# Reading a nanobody interface on a peroxiredoxin

The surface covered by this nanobody (VHH) is a patch of strands, loops and short helical stretches, where charged side chains mingle with small nonpolar ones. It belongs to a thioredoxin-dependent peroxiredoxin from Lacipirellula parvula. Every structure and outcome here is computed, and none is measured.

Target sequence: MLRFLSLTCFAALLAATAMTAHADETKPVDLKVGDKAPKFAGDNDEGKAWKSDDHVGKKIIVLYFYPKDMTPGCTKQACTYRDMQKDFTGKDVEIIGVSGDSVESHQNFKSEHELNFTLLADPKGEIAKAFGVKLLSNSPDSIVTSRWTFIIDDEGKIAYKNDKVDAAKDPTTVLKVIEELEAKKS

Starting nanobody: QVQLQESGGGLVQAGGSLRLSCAASGRTSSLIYVGWFRQAPGKEREFVATVNLYVDYTVYADFVKGRFTLSRDNAKNMVYLQMNSLKPEDTAVYYCGARELSTNFDRPDAYAYWGQGTQVTVSS

Predicted complex (target, then binder):
């Protein structure tokens, strides 16, 4: 009795756990325009928790993923968003940058270039995974994302996805998309 | 203010199992991570496993390698650590910790709230 019970439970547990544990973890996320934005959170550049439920569904959110702080392309992209801040705030749009860099790195990046929007630290790729963003590096200490941009509309749905972002043109392209979104509201 | 209370520790033979529980009370809505750490005599407190309560993301230390499973019951503000295939080197005081931030979730010095700990002893 005891030996049959032990063997049966062991075999059943192994089969069940193996089948269920890996199916969802290996399938890539592929968000489409019209999908509800996934829930996400990160620490902002002030070392404070930032939760998507406090922001999504209230404003249009530009959520852009970039590889790494202080690199030339990423710096140009961020500085262009900085310089266009009045265009976005005048349309009630929130800009959020995401990378695998630490809070401290984001603080330095923001201070060095006088950036004026939120940066979220995603060193383990929690946010990138939620949005299906392609990783260029899976280092256990800090991930490196590809350059992707999403727009989340004021109803919390994905309104735009670009997985081949041009760093120099991204902020201008995003603004044009937002203007088109606003023109369709009637 | 958050209060944490661990339970479920005890003495078990090598190869055996224990289930630890962490009850969270107080202002728990601000918590991002609740996790388990352990401290053997003469050693530093080390990371075991943690869960992001907001996005349901779970992380395990490499040494657990599928032997431990972390789960939770949000309605009861409970986090559980199922420990299987226990080894004598798993002997330690196990602490539940809670953190209001997303980064540094595997660093004991980053956690703001701690329980009193529960002793786990694995005999050979």
């Amino acid at each position: 009795m005891l030996r049959f019970l032990s063997l049966t439970c062991f075999a059943a547990l192994l089969a069940a756990t193996a089948m269920t544990a890996h199916a969802d973890e290996t399938k890539p996320v592929d968000l489409k325009v019209g999908d509800k934005a996934p829930k996400f959170a990160g620490d902002n550049d002030e070392g404070k928790a930032w939760k998507s439920d406090d922001h999504v569904g209230k404003k249009i959110i530009v959520l852009y993923f970039y590889p790494k702080d202080m690199t030339p392309g990423c710096t140009k992209q961020a500085c262009t968003y900085r310089d266009m801040q009045k265009d976005f705030t005048g349309k009630d749009v929130e800009i959020i940058g995401v990378s695998g860099d630490s809070v401290e790195s984001h603080q330095n990046f923001k201070s060095e270039h006088e950036l004026n929007f939120t940066l979220l630290a995603d060193p383990k790729g929690e946010i990138a995974k939620a949005f299906g963003v392609k990783l260029l590096s899976n280092s256990p200490d800090s991930i490196v994302t590809s350059r992707w941009t999403f727009i989340i509309d004021d109803e919390g749905k994905i309104a735009y996805k670009n997985d081949k972002v041009d760093a120099a043109k991204d902020p201008t392209t995003v603004l044009k998309v937002i203007e088109e979104l606003e023109a369709k509201k009637s | 203010q958050v209060q944490l209370q661990e339970s479920g520790g005890g003495l078990v033979q090598a190869g055996g199992s224990l289930r630890l529980s962490c009850a969270a009370s107080g202002r728990t809505s601000s918590l991002i991570y609740v996790g388990w750490f352990r401290q053997a005599p003469g050693k530093e407190r080390e990371f075991v496993a943690t869960v992001n309560l907001y996005v349901d993301y779970t992380v395990y230390a490499d040494f657990v390698k599928g032997r431990f499973t972390l789960s939770r019951d949000n309605a009861k503000n409970m986090v559980y650590l199922q420990m299987n295939s226990l080894k004598p080197e798993d002997t330690a005081v196990y602490y539940c910790g809670a953190r209001e931030l997303s980064t540094n979730f595997d660093r004991p010095d980053a956690y703001a709230y701690w329980g009193q700990g529960t002793q786990v002893t694995v005999s050979s």

Numbering is sequential along each chain, not by an antibody scheme. Edits are always in the binder, and each mutant is compared with the template, the best design so far.

## 1. L101G and F105I

In CDR3, L101 rests against target D43, K48 and A49, and F105 against target K124. Is the L101G/F105I mutant predicted to bind worse than the template?

Yes, worse, with no reliable pose. Both side chains shrink and may give up useful packing, but their effects cannot be separated.

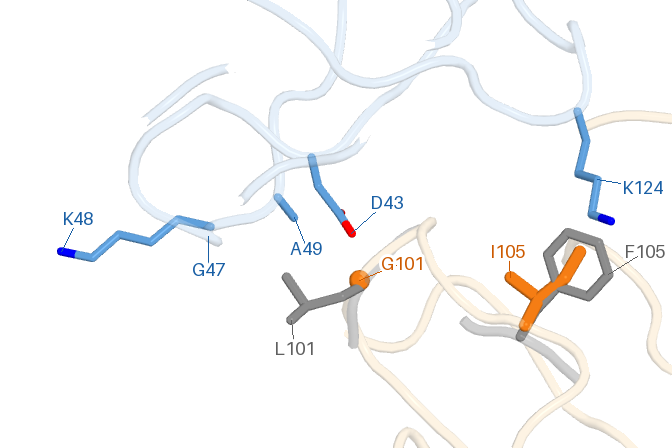
L101G and F105I laid onto the template's pose, with old side chains gray, new ones orange, and target D43, K48, A49 and K124 blue. The close-ups each come from a single predicted structure, whose polar contacts are dashed; the discussion ignores those that don't recur across predictions.

## 2. Y57F

Y57 in CDR2 lies against target E126. Does Y57F improve, impair or maintain predicted binding?

It likely impairs it, and the mutant cannot be placed with confidence. The removed hydroxyl had no modelled hydrogen bond to the target, so the contacts do not explain this.

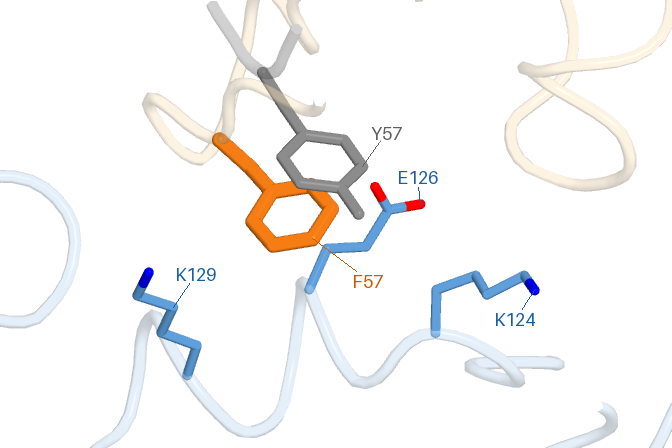
Y57F near target K124, E126 and K129.

## 3. Y33R

Y33 in CDR1 hydrogen-bonds to target E126. Does the Y33R mutant gain or lose predicted affinity?

It gains a great deal and becomes the template. R33 forms a salt bridge with E126, while binder I32 adds contacts with target A41 and A49, and binder Y57 with target K129. A positive charge probably anchors this carboxylate better than a neutral hydroxyl does.

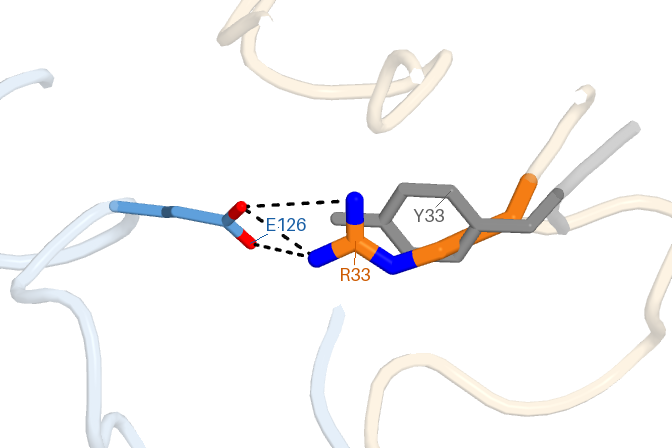
Y33R beside target E126.

## 4. R33F and N52L

Binder R33 and N52 (CDR2) meet target E126 through a salt bridge and a hydrogen bond, respectively. If we introduce R33F and N52L, should we expect improvement?

No, expect a steep decline, with no dependable pose. Two nonpolar side chains would leave the carboxylate without either polar partner.

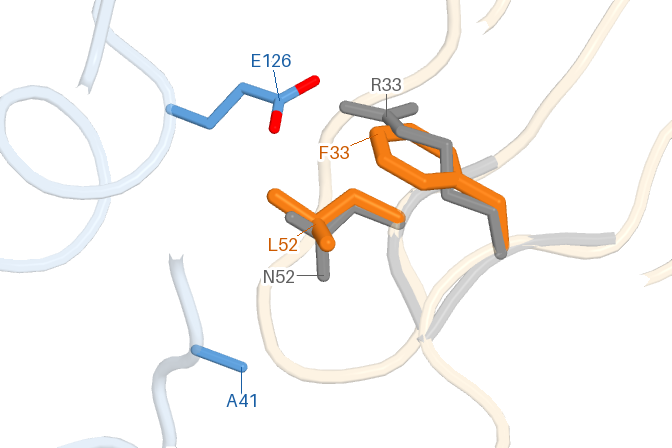
R33F and N52L laid onto the template's pose, near target A41 and E126.

## 5. Y54R and T103D

Y54 in CDR2 covers target K39, F40, A41 and K51. T103 in CDR3 hydrogen-bonds to target D43 and touches P123. Is the Y54R/T103D mutant predicted to be the weaker binder?

Yes, far weaker, and its placement is uncertain. Either edit could cause repulsion: arginine arrives among lysines, and aspartate beside aspartate.

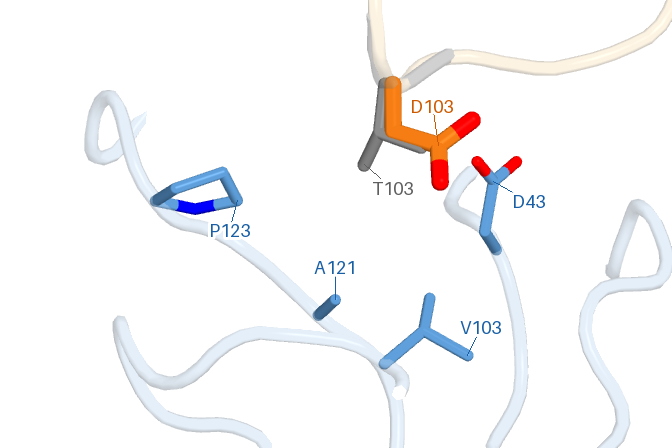
T103D laid onto the template's pose, near target D43 and P123.

## 6. Y57F

With R33 in the template, binder Y57 lies against target E126 and K129. What is your estimate for Y57F here: better, worse or unchanged?

It likely improves binding, and the edit is kept. F57 retains both contacts and adds target K124, plausibly fitting along the lysines' hydrocarbon stems. The same edit hurt in mutant 2, so its value appears to depend on R33.

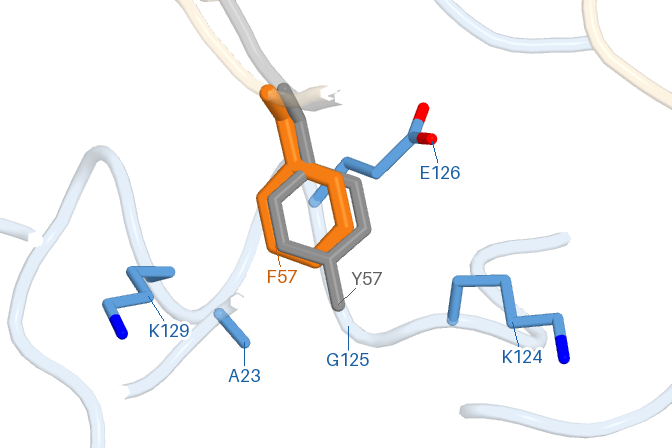
Y57F near target K124, E126 and K129, with the old binder laid onto the new pose.

## 7. V55S and T103S

V55 in CDR2 contacts target F40, E126 and A130, while binder T103 bonds to target D43 and packs against it and P123. Is affinity predicted to rise or fall with V55S and T103S?

It falls sharply, and the pose shifts. S55 only grazes target K39 and E126, and S103 keeps its hydrogen bonds but not its packing. Binder I32 and F57 also lose contact with target A41 and K124, respectively. Hydrogen bonds alone seem insufficient when both side chains shrink.

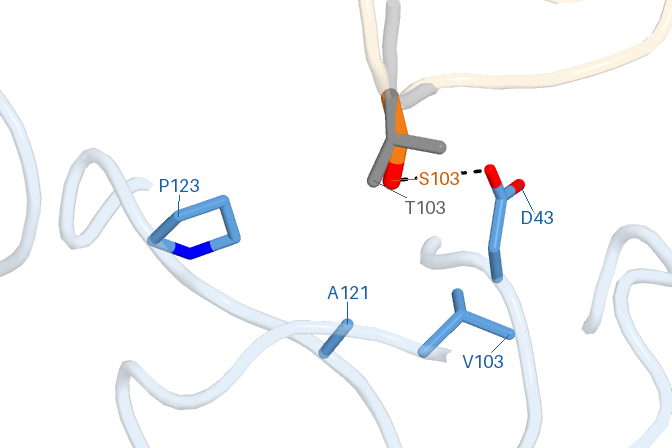
T103S near target D43 and P123.

## 8. N52A

Binder N52 hydrogen-bonds to target E126. Should we expect N52A to improve the binder?

No, expect a large decline, with no trustworthy pose. Alanine cannot make that bond, which suggests that E126 needs the amide as well as R33.

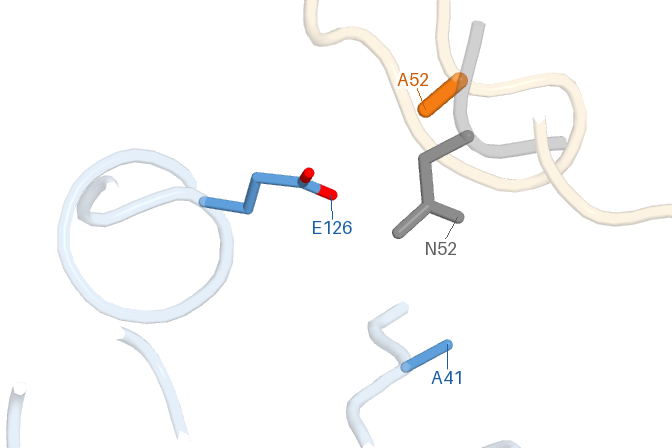
N52A near target A41 and E126.

## 9. Y54F and V55K

Binder Y54 spans target K39, F40, A41, K51 and D53, and V55 meets target F40, E126 and A130. Is the Y54F/V55K mutant worse in predicted binding?

Yes, much worse, and no pose is convincing. Lysine may fit poorly against F40 and A130, though the missing hydroxyl could also contribute.

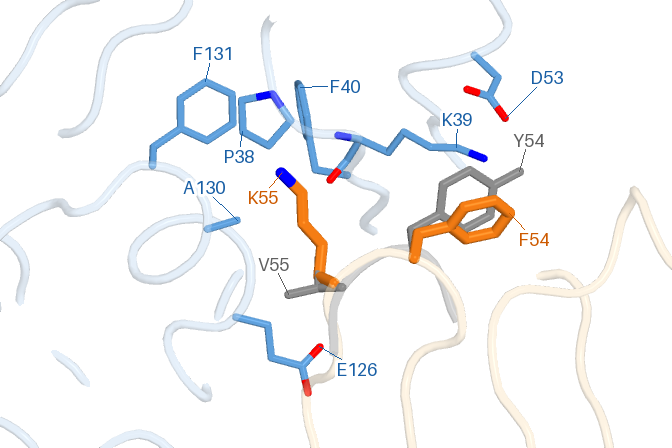
Y54F and V55K laid onto the template's pose, near target K39, F40, D53, E126 and A130.

## 10. F57W

Binder F57 sits against target K124, E126 and K129. Would F57W help, hurt or preserve predicted binding?

It likely hurts. W57 keeps E126 and K129 but loses K124, perhaps because the larger ring sits differently.

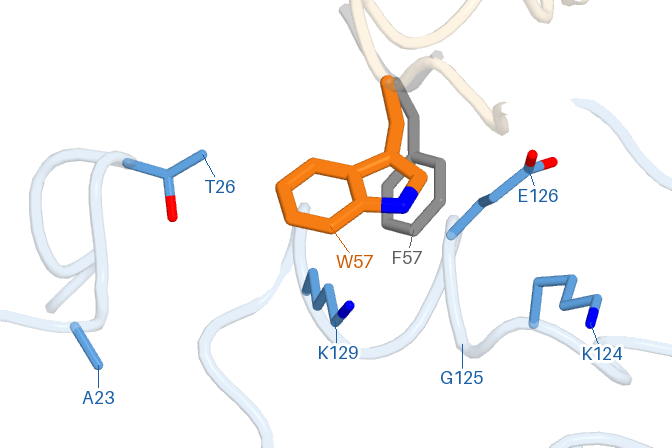
F57W near target K124, E126 and K129.

## 11. L101F

Binder L101 contacts target D43, K48 and A49. Does L101F gain or lose predicted affinity?

It loses heavily. F101 keeps those contacts and adds target G47, and binder S102 gains contact with target G42, but binder S29 loses its backbone hydrogen bond to target K51. These changes do not readily explain so large a drop.

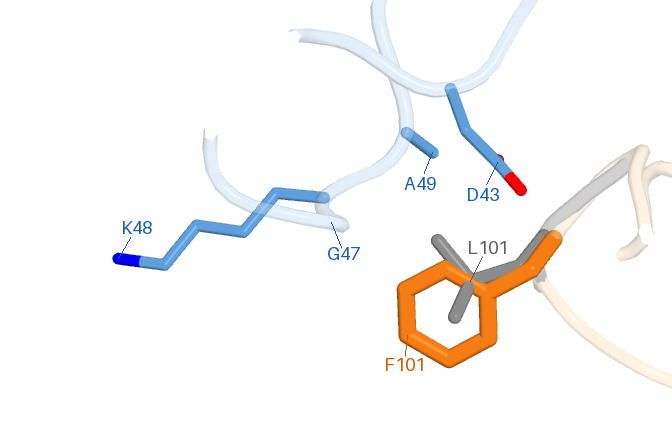
L101F near target D43, G47, K48 and A49.

## 12. T103R

Binder T103 bonds to target D43 through backbone and side chain, and touches P123. With T103R, should we expect a better binder?

No, expect no meaningful change, so the template stays. R103 keeps the backbone bond, forms a salt bridge with D43 and bonds to the backbone of target G47. Packing is lost at target P123 and elsewhere at K39, A41 and A130, which may cancel the gains.

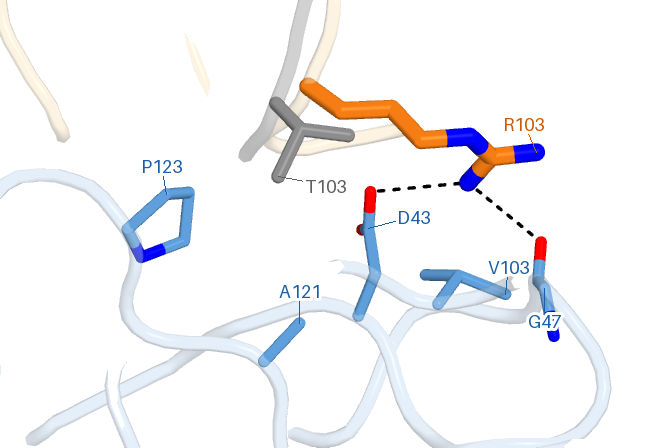
T103R near target D43, G47 and P123.

## 13. Y54W and L101Y

Binder Y54 covers target K39, F40, A41, K51 and D53, and L101 covers target D43, K48 and A49. Is the Y54W/L101Y mutant predicted to bind worse?

No, it is better, and both edits enter the template. The new rings keep the same partners. Binder N52 adds a bond to the target A41 backbone, V59 reaches target K124 and S102 meets target G42, although S29 loses its bond to target K51. Broader rings may cover the surface better, but neither edit can be credited alone.

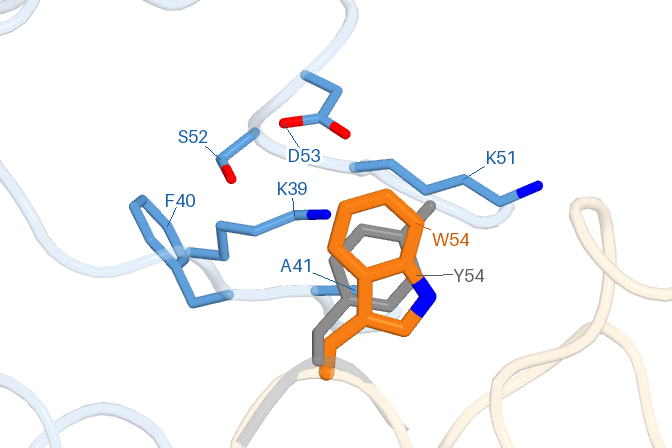
Y54W near target K39, F40, A41, K51 and D53.

## 14. R33Y and F57Y

Binder R33 pairs with target E126, and F57 lies along target K124, E126 and K129. Do R33Y and F57Y strengthen, weaken or maintain predicted binding?

They likely weaken it greatly, leaving the pose unresolved. Restoring both starting tyrosines removes the salt bridge, probably the main cost given mutant 3.

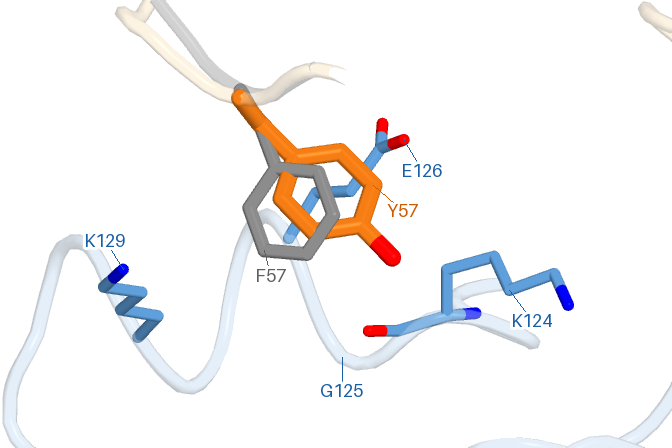
F57Y laid onto the template's pose, near target K124, E126 and K129.

## 15. S102D

S102 in CDR3 touches target G42 and hydrogen-bonds to the backbone and side chain of target D43. Does predicted affinity go up or down with S102D?

It goes far down, with no credible pose. Aspartate probably repels D43 and cannot donate a hydrogen bond as serine's hydroxyl does.

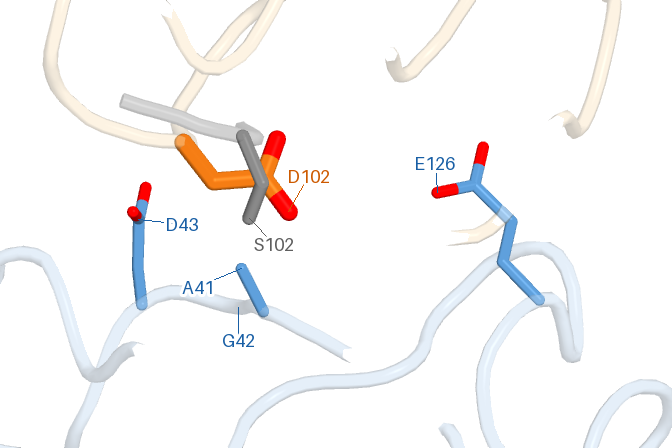
S102D laid onto the template's pose, near target G42 and D43.

## What this target wants

The best design is mutant 13, carrying Y33R, Y54W, Y57F and L101Y. It is predicted to bind far better than the start, with a confidently modelled interface.

Final nanobody: QVQLQESGGGLVQAGGSLRLSCAASGRTSSLIRVGWFRQAPGKEREFVATVNLWVDFTVYADFVKGRFTLSRDNAKNMVYLQMNSLKPEDTAVYYCGAREYSTNFDRPDAYAYWGQGTQVTVSS

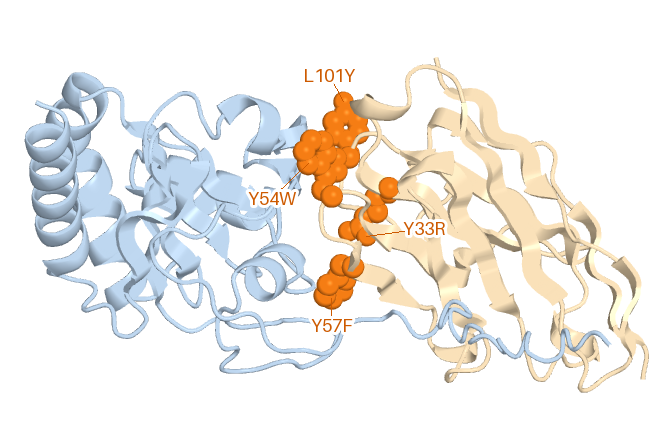
The final complex, with the target pale blue, the binder pale orange and the changed side chains as orange spheres.

The predictions favor polar partners for two target carboxylates. E126 takes a salt bridge from binder R33 and a hydrogen bond from N52. D43 takes hydrogen bonds from binder S102 and T103, with arginine also tolerated at 103.

Around these anchors, they favor fitted packing: a compact nonpolar V55 against target F40 and A130, phenylalanine at 57 once R33 is present, and W54 and Y101, supported only as a pair.

They disfavor acidic side chains near D43, removing E126's polar partners, tryptophan at 57 and phenylalanine at 101. Double mutants also caution, less conclusively, against positive charges at 54 and 55 and against shrinking the packing residues.